# Shaping a nanobody against UPF0146 protein DRN47_06300

The target is UPF0146 protein DRN47_06300, from the TACK group of archaea. The site spans helices and neighbouring loops, where hydrophobic side chains lie among polar and positively charged ones.

Target sequence: MTNSSFYKELALFIFQNFRNAKKIIELGVGFSPQTAIKLRQLLPRIEIIVVDKNPEALKGLDSYGLKAVQDDLFNPKLEIYRSTDLLYSIHPPLELIEPMKNLAERVKALLLIKPLSEDAYFYGFYKWKQVKLSPCTLYLWRNE

Starting nanobody: EVQLVESGGGLVQAGGSLRLSCVASGIILSDSVNAWYRQPPGNERDWVATIYDDATLYADSVKGRFTVSRDNAKNTLYLQMNSLEPEDTATYYCWDFLEDIWGQGTLVTVSS

A model of the two together, with the target as the first chain:
């Protein structure tokens, strides 16, 4: 279960660990852009992109200084993701986790996922690094 | 009650210096990320500088001229502004990340 403080804590974690990044992308932002919005406040100098296939989820997000881009992660337009330091996703659909991993590998980006609790068991995250952000566990995929 | 109060603004000639202060009450600044923003007349609010623990970040337009710092004992955020230019004329605001609050602002006017 994700409470309202989680988005703030994730934004702070990303800031602390990626403050020198030039480009960060949230995959599958949905209707919960709170982490990206707070991260924009913390990192005003970098490019922050939010991606979703549903254009309704993207409405108005540019007013927060975010670049909102429509894309289908089953068939991603790689140009969007080139030179990205960090890709992250909050509660992605289970079937998108492997496509997201493949995308991260192709563009040599780090990938950080907060899964739904049940999906962590089903996907397993074999060879992923676990990252504690109490009370939650995040999973980090490092290329190679 | 959580509050940020800026002070130290005023009229200064180009090339001069000012030090802005932001006193916090109801929160502990050192537990958070703090920043200075500025709003030039008729323009949107622009980021100036950020401080967290031992790290500082600056907008390119002020790097080398402005210094952000904190005095944890006084729970106060500072902005030392040197080599001021007319383009630095703005209302300066302090901001706290954890509470997501802003001060009321202090006006800085740099005359040529």
């Amino acid at each position: 279960m994700t409470n309202s403080s989680f988005y703030k804590e994730l934004a702070l974690f990303i800031f602390q660990n990626f403050r020198n990044a030039k480009k960060i992308i949230e995959l599958g932002v949905g209707f919960s852009p709170q982490t990206a919005i707070k991260l924009r406040q913390l990192l005003p100098r970098i490019e922050i992109i939010v991606v979703d296939k549903n254009p309704e989820a993207l409405k108005g997000l540019d007013s927060y200084g975010l670049k909102a881009v429509q894309d289908d992660l089953f068939n991603p337009k790689l140009e969007i993701y080139r030179s990205t330091d960090l890709l992250y996703s909050i509660h992605p659909p289970l079937e998108l986790i492997e496509p997201m991993k493949n995308l991260a590998e192709r563009v040599k980006a780090l990938l950080l996922i907060k899964p739904l609790s049940e999906d962590a068991y089903f996907y397993g995250f074999y060879k992923w690094k676990q990252v504690k952000l109490s009370p939650c566990t995040l999973y980090l995929w490092r290329n190679e | 009650e959580v509050q940020l109060v800026e002070s130290g603004g005023g009229l200064v000639q180009a090339g001069g210096s000012l030090r802005l202060s932001c006193v916090a009450s109801g929160i502990i600044l050192s537990d958070s990320v703090n920043a200075w923003y500025r709003q030039p007349p008729g323009n949107e609010r622009d980021w100036v500088a950020t401080i967290y623990d031992d790290a500082t970040l600056y907008a390119d337009s002020v790097k080398g001229r402005f210094t952000v710092s904190r005095d944890n004992a006084k729970n106060t955020l500072y902005l030392q502004m040197n080599s001021l230019e007319p383009e630095d004329t703005a209302t300066y605001y302090c901001w706290d990340f954890l509470e997501d609050i802003w001060g009321q602002g202090t006006l800085v006017t740099v005359s040529s």

Every structure and outcome here is a model's prediction, untested by experiment. Numbering runs sequentially along each chain, without an antibody scheme. All changes are in the nanobody, and each variant builds on the current lead, initially the starting design.

## CDR1, CDR2 and position 100

What happens with V to M at position 33, in CDR1, and Y to M at position 52, in CDR2?

Result: Predicted binding is weaker. In the current lead, V33 rests against target F15 and L42, while Y52 lies against target F15 and Q16 and hydrogen-bonds to the latter. The model cannot place the variant reliably. Flexible methionines may fit this surface less well, but either change could be responsible.

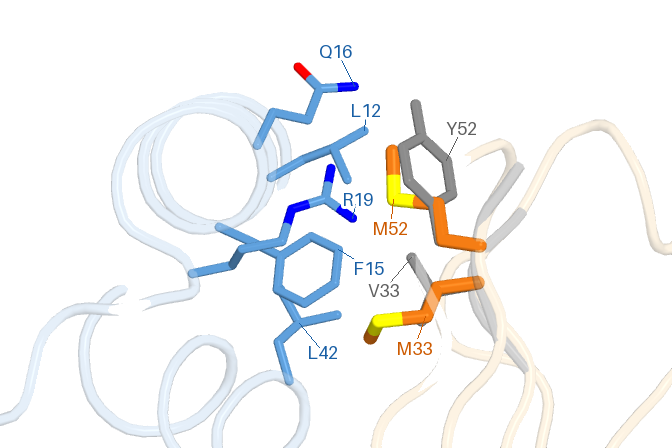
V to M at 33 and Y to M at 52, overlaid on the earlier pose, with old side chains gray, new ones orange, and target residues including F15, Q16 and L42 blue. Throughout, dashed lines are the polar contacts of just the one model drawn; the text follows the consensus of the predictions, so the two can differ.

How about Y to E at position 58, in CDR2, with D to N at position 100, in CDR3?

Result: Computed binding goes down. The backbone of Y58 hydrogen-bonds to target R45, and D100 hydrogen-bonds to target Q41. With no dependable pose for the variant, the fate of these bonds is unknown.

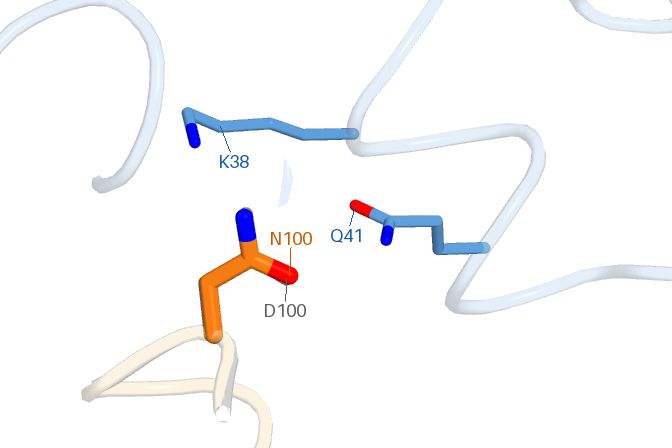
D to N at 100, overlaid on the earlier pose near target K38 and Q41.

What does Y to R at position 52 do alone?

Result: The variant underperforms in silico, and its placement is uncertain. Both replacements tried here remove the ring that meets target F15 and Q16, suggesting that tyrosine's shape matters. Arginine may also be repelled by target R19.

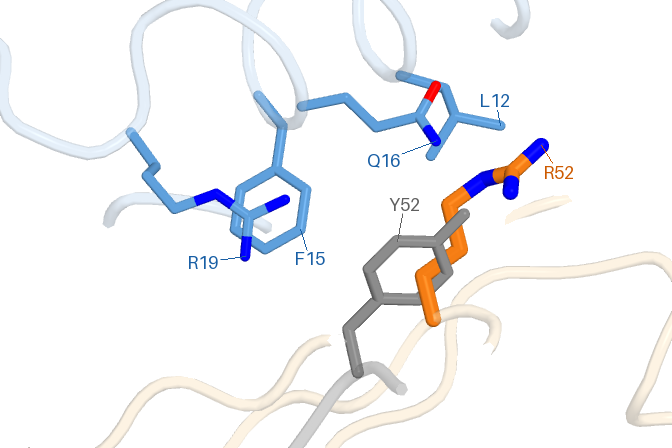
Y to R at 52, beside target F15, Q16 and R19.

What follows from Y to G at position 58 and D to G at position 100?

Result: This design is less likely to bind, by the model, and no clear pose emerges. Glycine has no side chain to offer target Q41, and the paired changes may loosen the backbone.

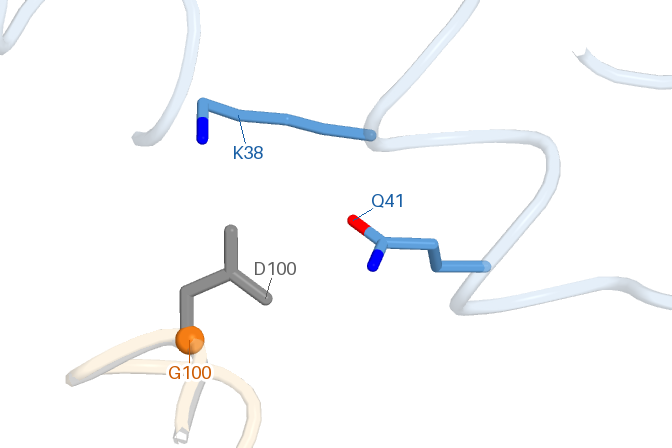
D to G at 100, overlaid on the earlier pose near target K38 and Q41.

And D to E at position 100?

Result: Predicted binding is stronger, making this the current lead. E100 trades the hydrogen bond to target Q41 for salt bridges with target K8 and K38. Glutamate carries the same charge one carbon farther out, which probably lets it reach the lysines. The gain comes despite losing Y58's backbone bond to target R45.

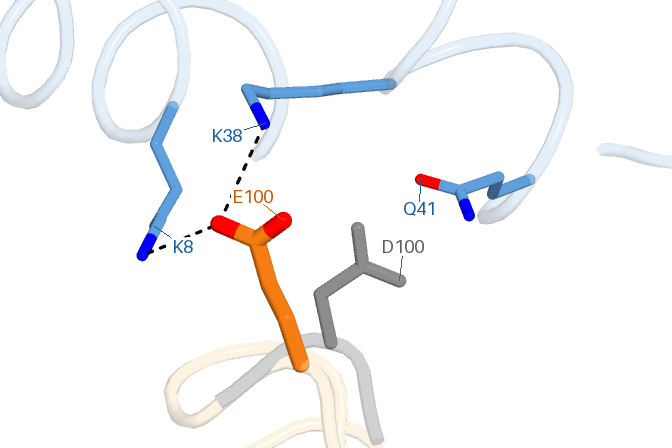
D to E at 100, with target K8, K38 and Q41.

## Along CDR2 and across to position 97

How do T to Y at position 50 and L to M at position 57, both in CDR2, fare?

Result: Computed binding drops sharply. In the current lead, T50 only grazes target F15, while L57 sits against it. The variant has no trustworthy pose, though a bulky tyrosine could plausibly crowd this patch.

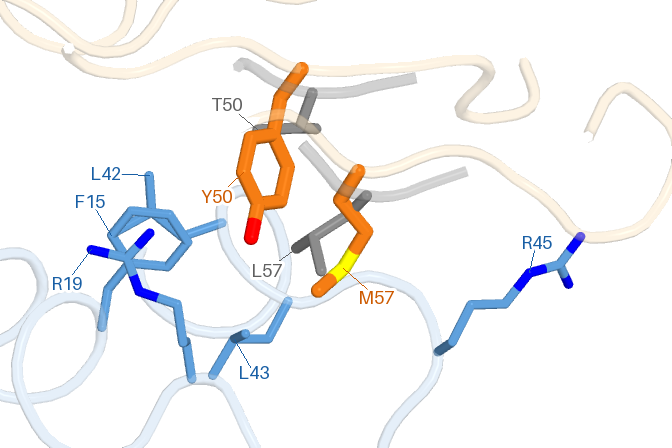
T to Y at 50 and L to M at 57, near target F15, L42 and L43.

What about A to T at position 55, in CDR2, with F to Y at position 97, in CDR3?

Result: The pair outperforms the current lead in silico, and both changes carry forward. Where A55 hardly reaches target R19, T55 nestles against it and forms a hydrogen bond. Y97 preserves the ring's contacts with target K8, K38 and L42 and adds a hydrogen bond to the K8 backbone. The nanobody's Y52 also gains contact with target R19. Each change adds a hydroxyl with little extra bulk, and either could explain the improvement.

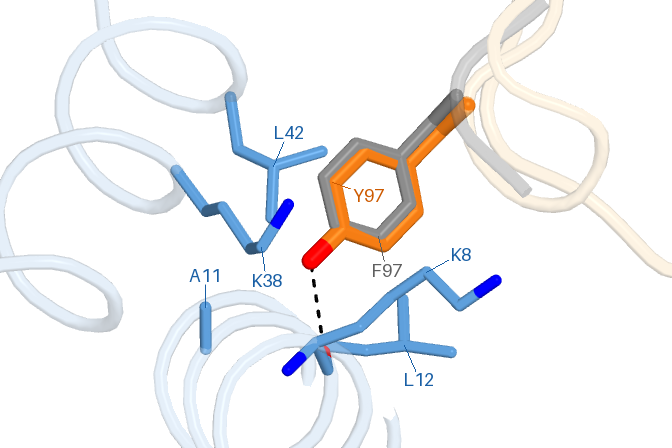
F to Y at 97, among target K8, L12, K38 and L42.

What is the effect of A to P at position 59, in CDR2?

Result: Predicted binding is much weaker, with no reliable pose. A59 merely brushes target R45, so the contacts do not explain a loss this large.

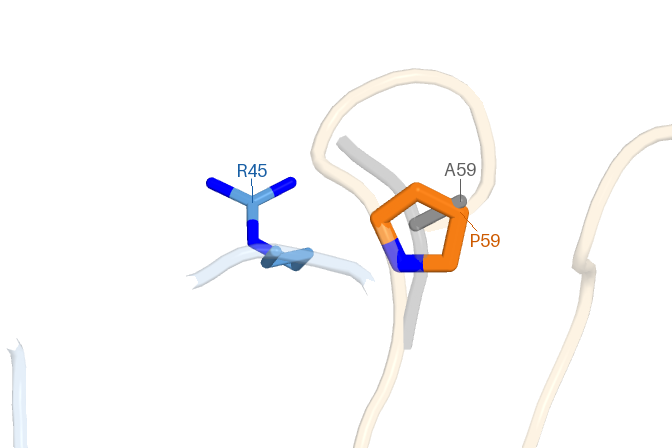
A to P at 59, overlaid on the earlier pose beside target R45.

## Position 33 and CDR3

What comes of V to T at position 33 with E to D at position 100?

Result: The variant is far less likely to bind, by the model, which cannot settle on a placement. Threonine resembles valine in shape but would bring a hydroxyl to hydrophobic target F15 and L42. Aspartate shortens the side chain that reaches target K8 and K38. Both may contribute.

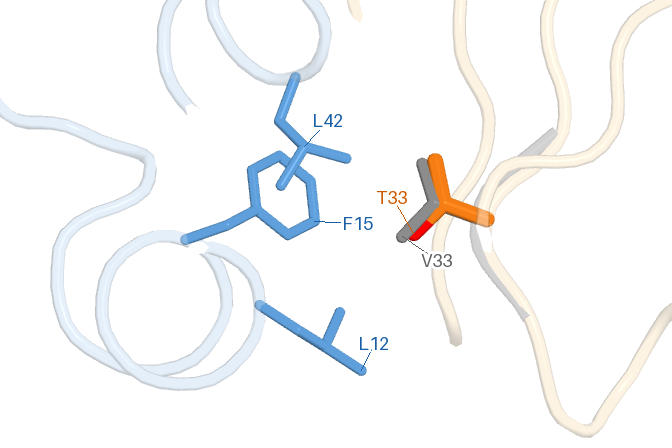
V to T at 33, overlaid on the earlier pose near target L12, F15 and L42.

How about V to Q at position 33 with L to H at position 57?

Result: Computed binding falls steeply, leaving the pose unclear. Both changes put polar groups near target F15 and L42, which V33 contacts closely and L57 now only skims. Burying such groups without hydrogen-bond partners is a likely cost.

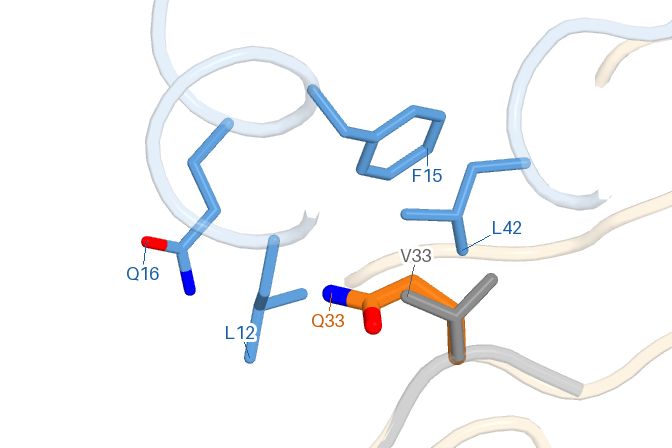
V to Q at 33, overlaid on the earlier pose near target F15, Q16 and L42.

And V to F at position 33 with W to Y at position 95, in CDR3?

Result: This pair underperforms badly in silico and yields no convincing pose. Phenylalanine is hydrophobic but may be too large for valine's place, while tyrosine offers less surface than tryptophan to lay against target Q41.

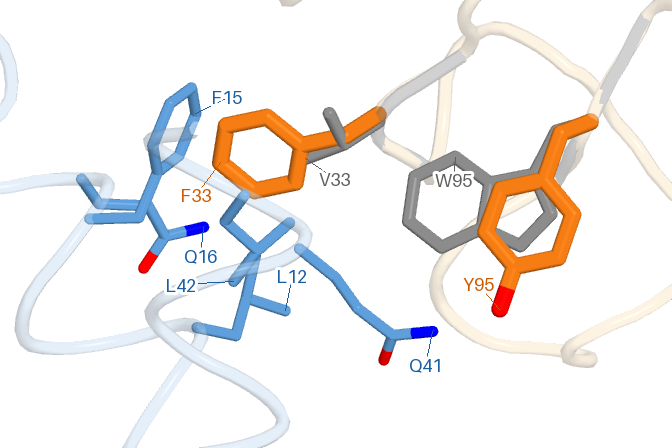
V to F at 33 and W to Y at 95, overlaid on the earlier pose near target F15, Q41 and L42.

What does L to Y at position 98, in CDR3, do?

Result: Predicted binding is weaker. Y98 keeps the backbone hydrogen bond to target K8, adds packing against target K8, E9 and L12, and hydrogen-bonds to that glutamate. Meanwhile, Y52 loses contact with target R19. These shifts do not clearly explain the decline, and they show that added contacts need not improve a design.

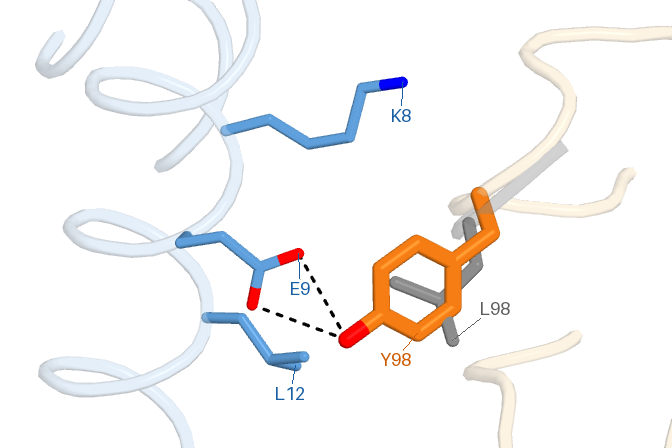
L to Y at 98, with target K8, E9 and L12.

What happens with W to T at position 95 alone?

Result: Computed binding goes down a long way, and the model loses a definite pose. Small threonine probably cannot replace the broad ring lying against target Q41. The tryptophan may also support CDR3's shape.

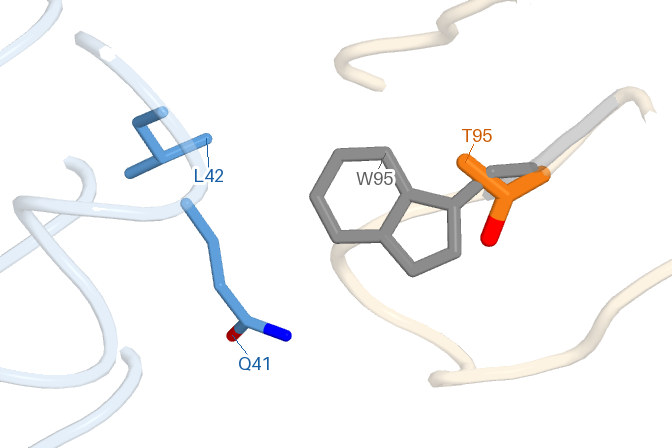
W to T at 95, overlaid on the earlier pose near target Q41 and L42.

## The target's arginines and the CDR3 face

How does D to H at position 53, in CDR2, fare alongside A to P at position 59?

Result: The variant is more likely to bind, by the model, and becomes the current lead. D53's faint contact with target R19 gives way to a histidine with no consistent partner, and P59, like alanine, just brushes target R45. That arginine's salt bridge switches from nanobody D60 to D46, both in the framework. L57 settles against target F15, while Y52 loses target R19.

Since the proline alone fares so poorly, H53 makes the difference in its presence, perhaps by altering how CDR2 sits. Direct contacts do not explain why.

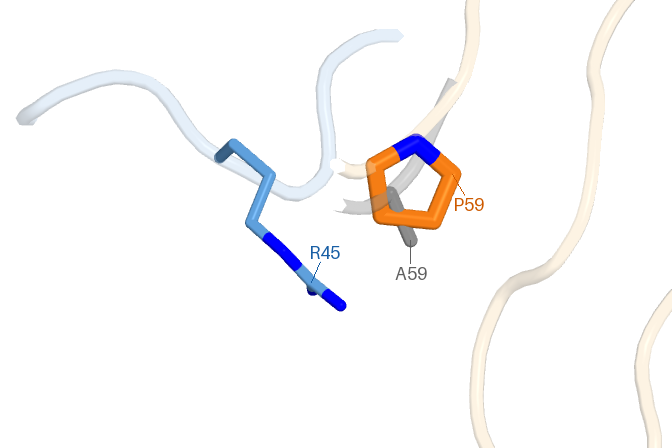
A to P at 59, beside target R45.

What follows from T to Q at position 55 with W to H at position 95?

Result: Predicted binding is far weaker, and the placement is doubtful. Longer glutamine may disturb the fit with target R19, and histidine offers target Q41 a smaller ring. The loss echoes the other W95 replacements, although this pair cannot separate the causes.

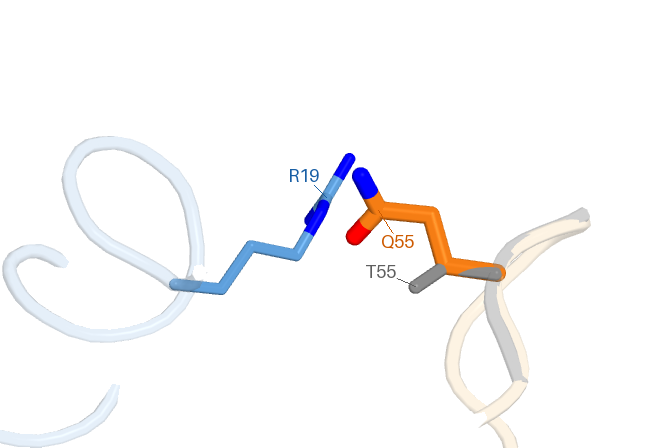
T to Q at 55, overlaid on the earlier pose beside target R19.

What about P to A at position 59 with E to D at position 100?

Result: Computed binding goes down. A59 has no lasting target contact, and target R45 returns from nanobody D46 to D60. D100 loses the salt bridges to target K8 and K38 and scarcely meets target Q41. This fits the idea that reach matters, though position 59 may contribute.

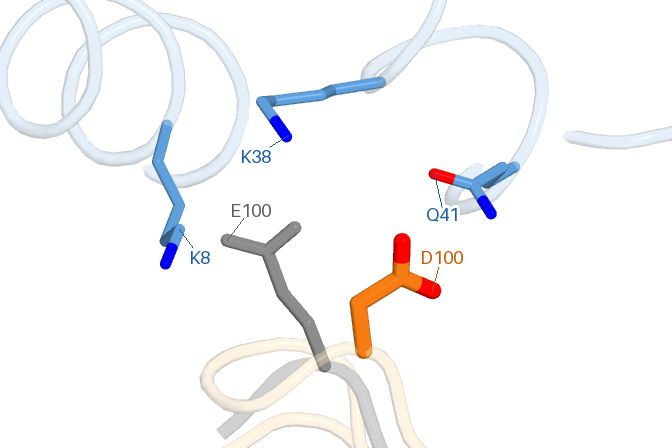
E to D at 100, with target K8, K38 and Q41.

## The whole interface

The best design combines D to H at position 53, A to T at 55, A to P at 59, F to Y at 97 and D to E at 100. Its predicted binding is far stronger than the starting design's, and the model is confident in its interface.

Final nanobody: EVQLVESGGGLVQAGGSLRLSCVASGIILSDSVNAWYRQPPGNERDWVATIYHDTTLYPDSVKGRFTVSRDNAKNTLYLQMNSLEPEDTATYYCWDYLEEIWGQGTLVTVSS

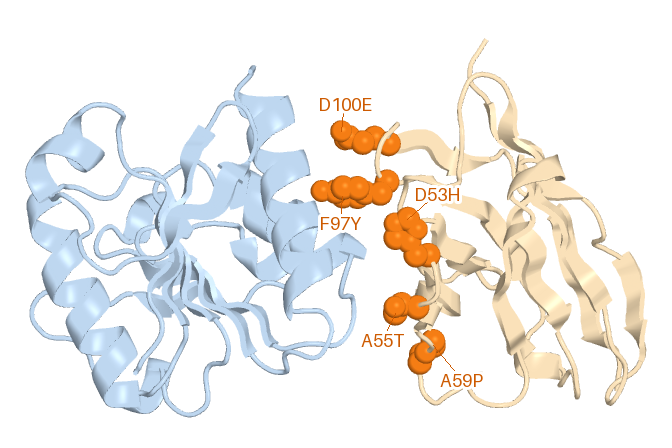
The final complex, with the target pale blue, the nanobody pale orange and the changed side chains as orange spheres.

The predictions favor hydrophobic cover for target F15 and L42: compact valine at binder position 33 meets both, while tyrosine at 52 and leucine at 57 join it on the phenylalanine. They favor a broad tryptophan at 95 against target Q41, and an acid at 100 long enough to reach target K8 and K38. Threonine at 55 and tyrosine at 97 are favored together, hydrogen-bonding to target R19 and the K8 backbone. Framework Y37, D46 and W47 complete the interface around target Q41, P44 and R45.

The same predictions argue against shrinking W95, replacing Y52 or putting tyrosine at 98. Polar or larger residues at 33 also look unfavorable, though that evidence comes only from paired changes. Proline at 59 is favored only in the company of histidine at 53.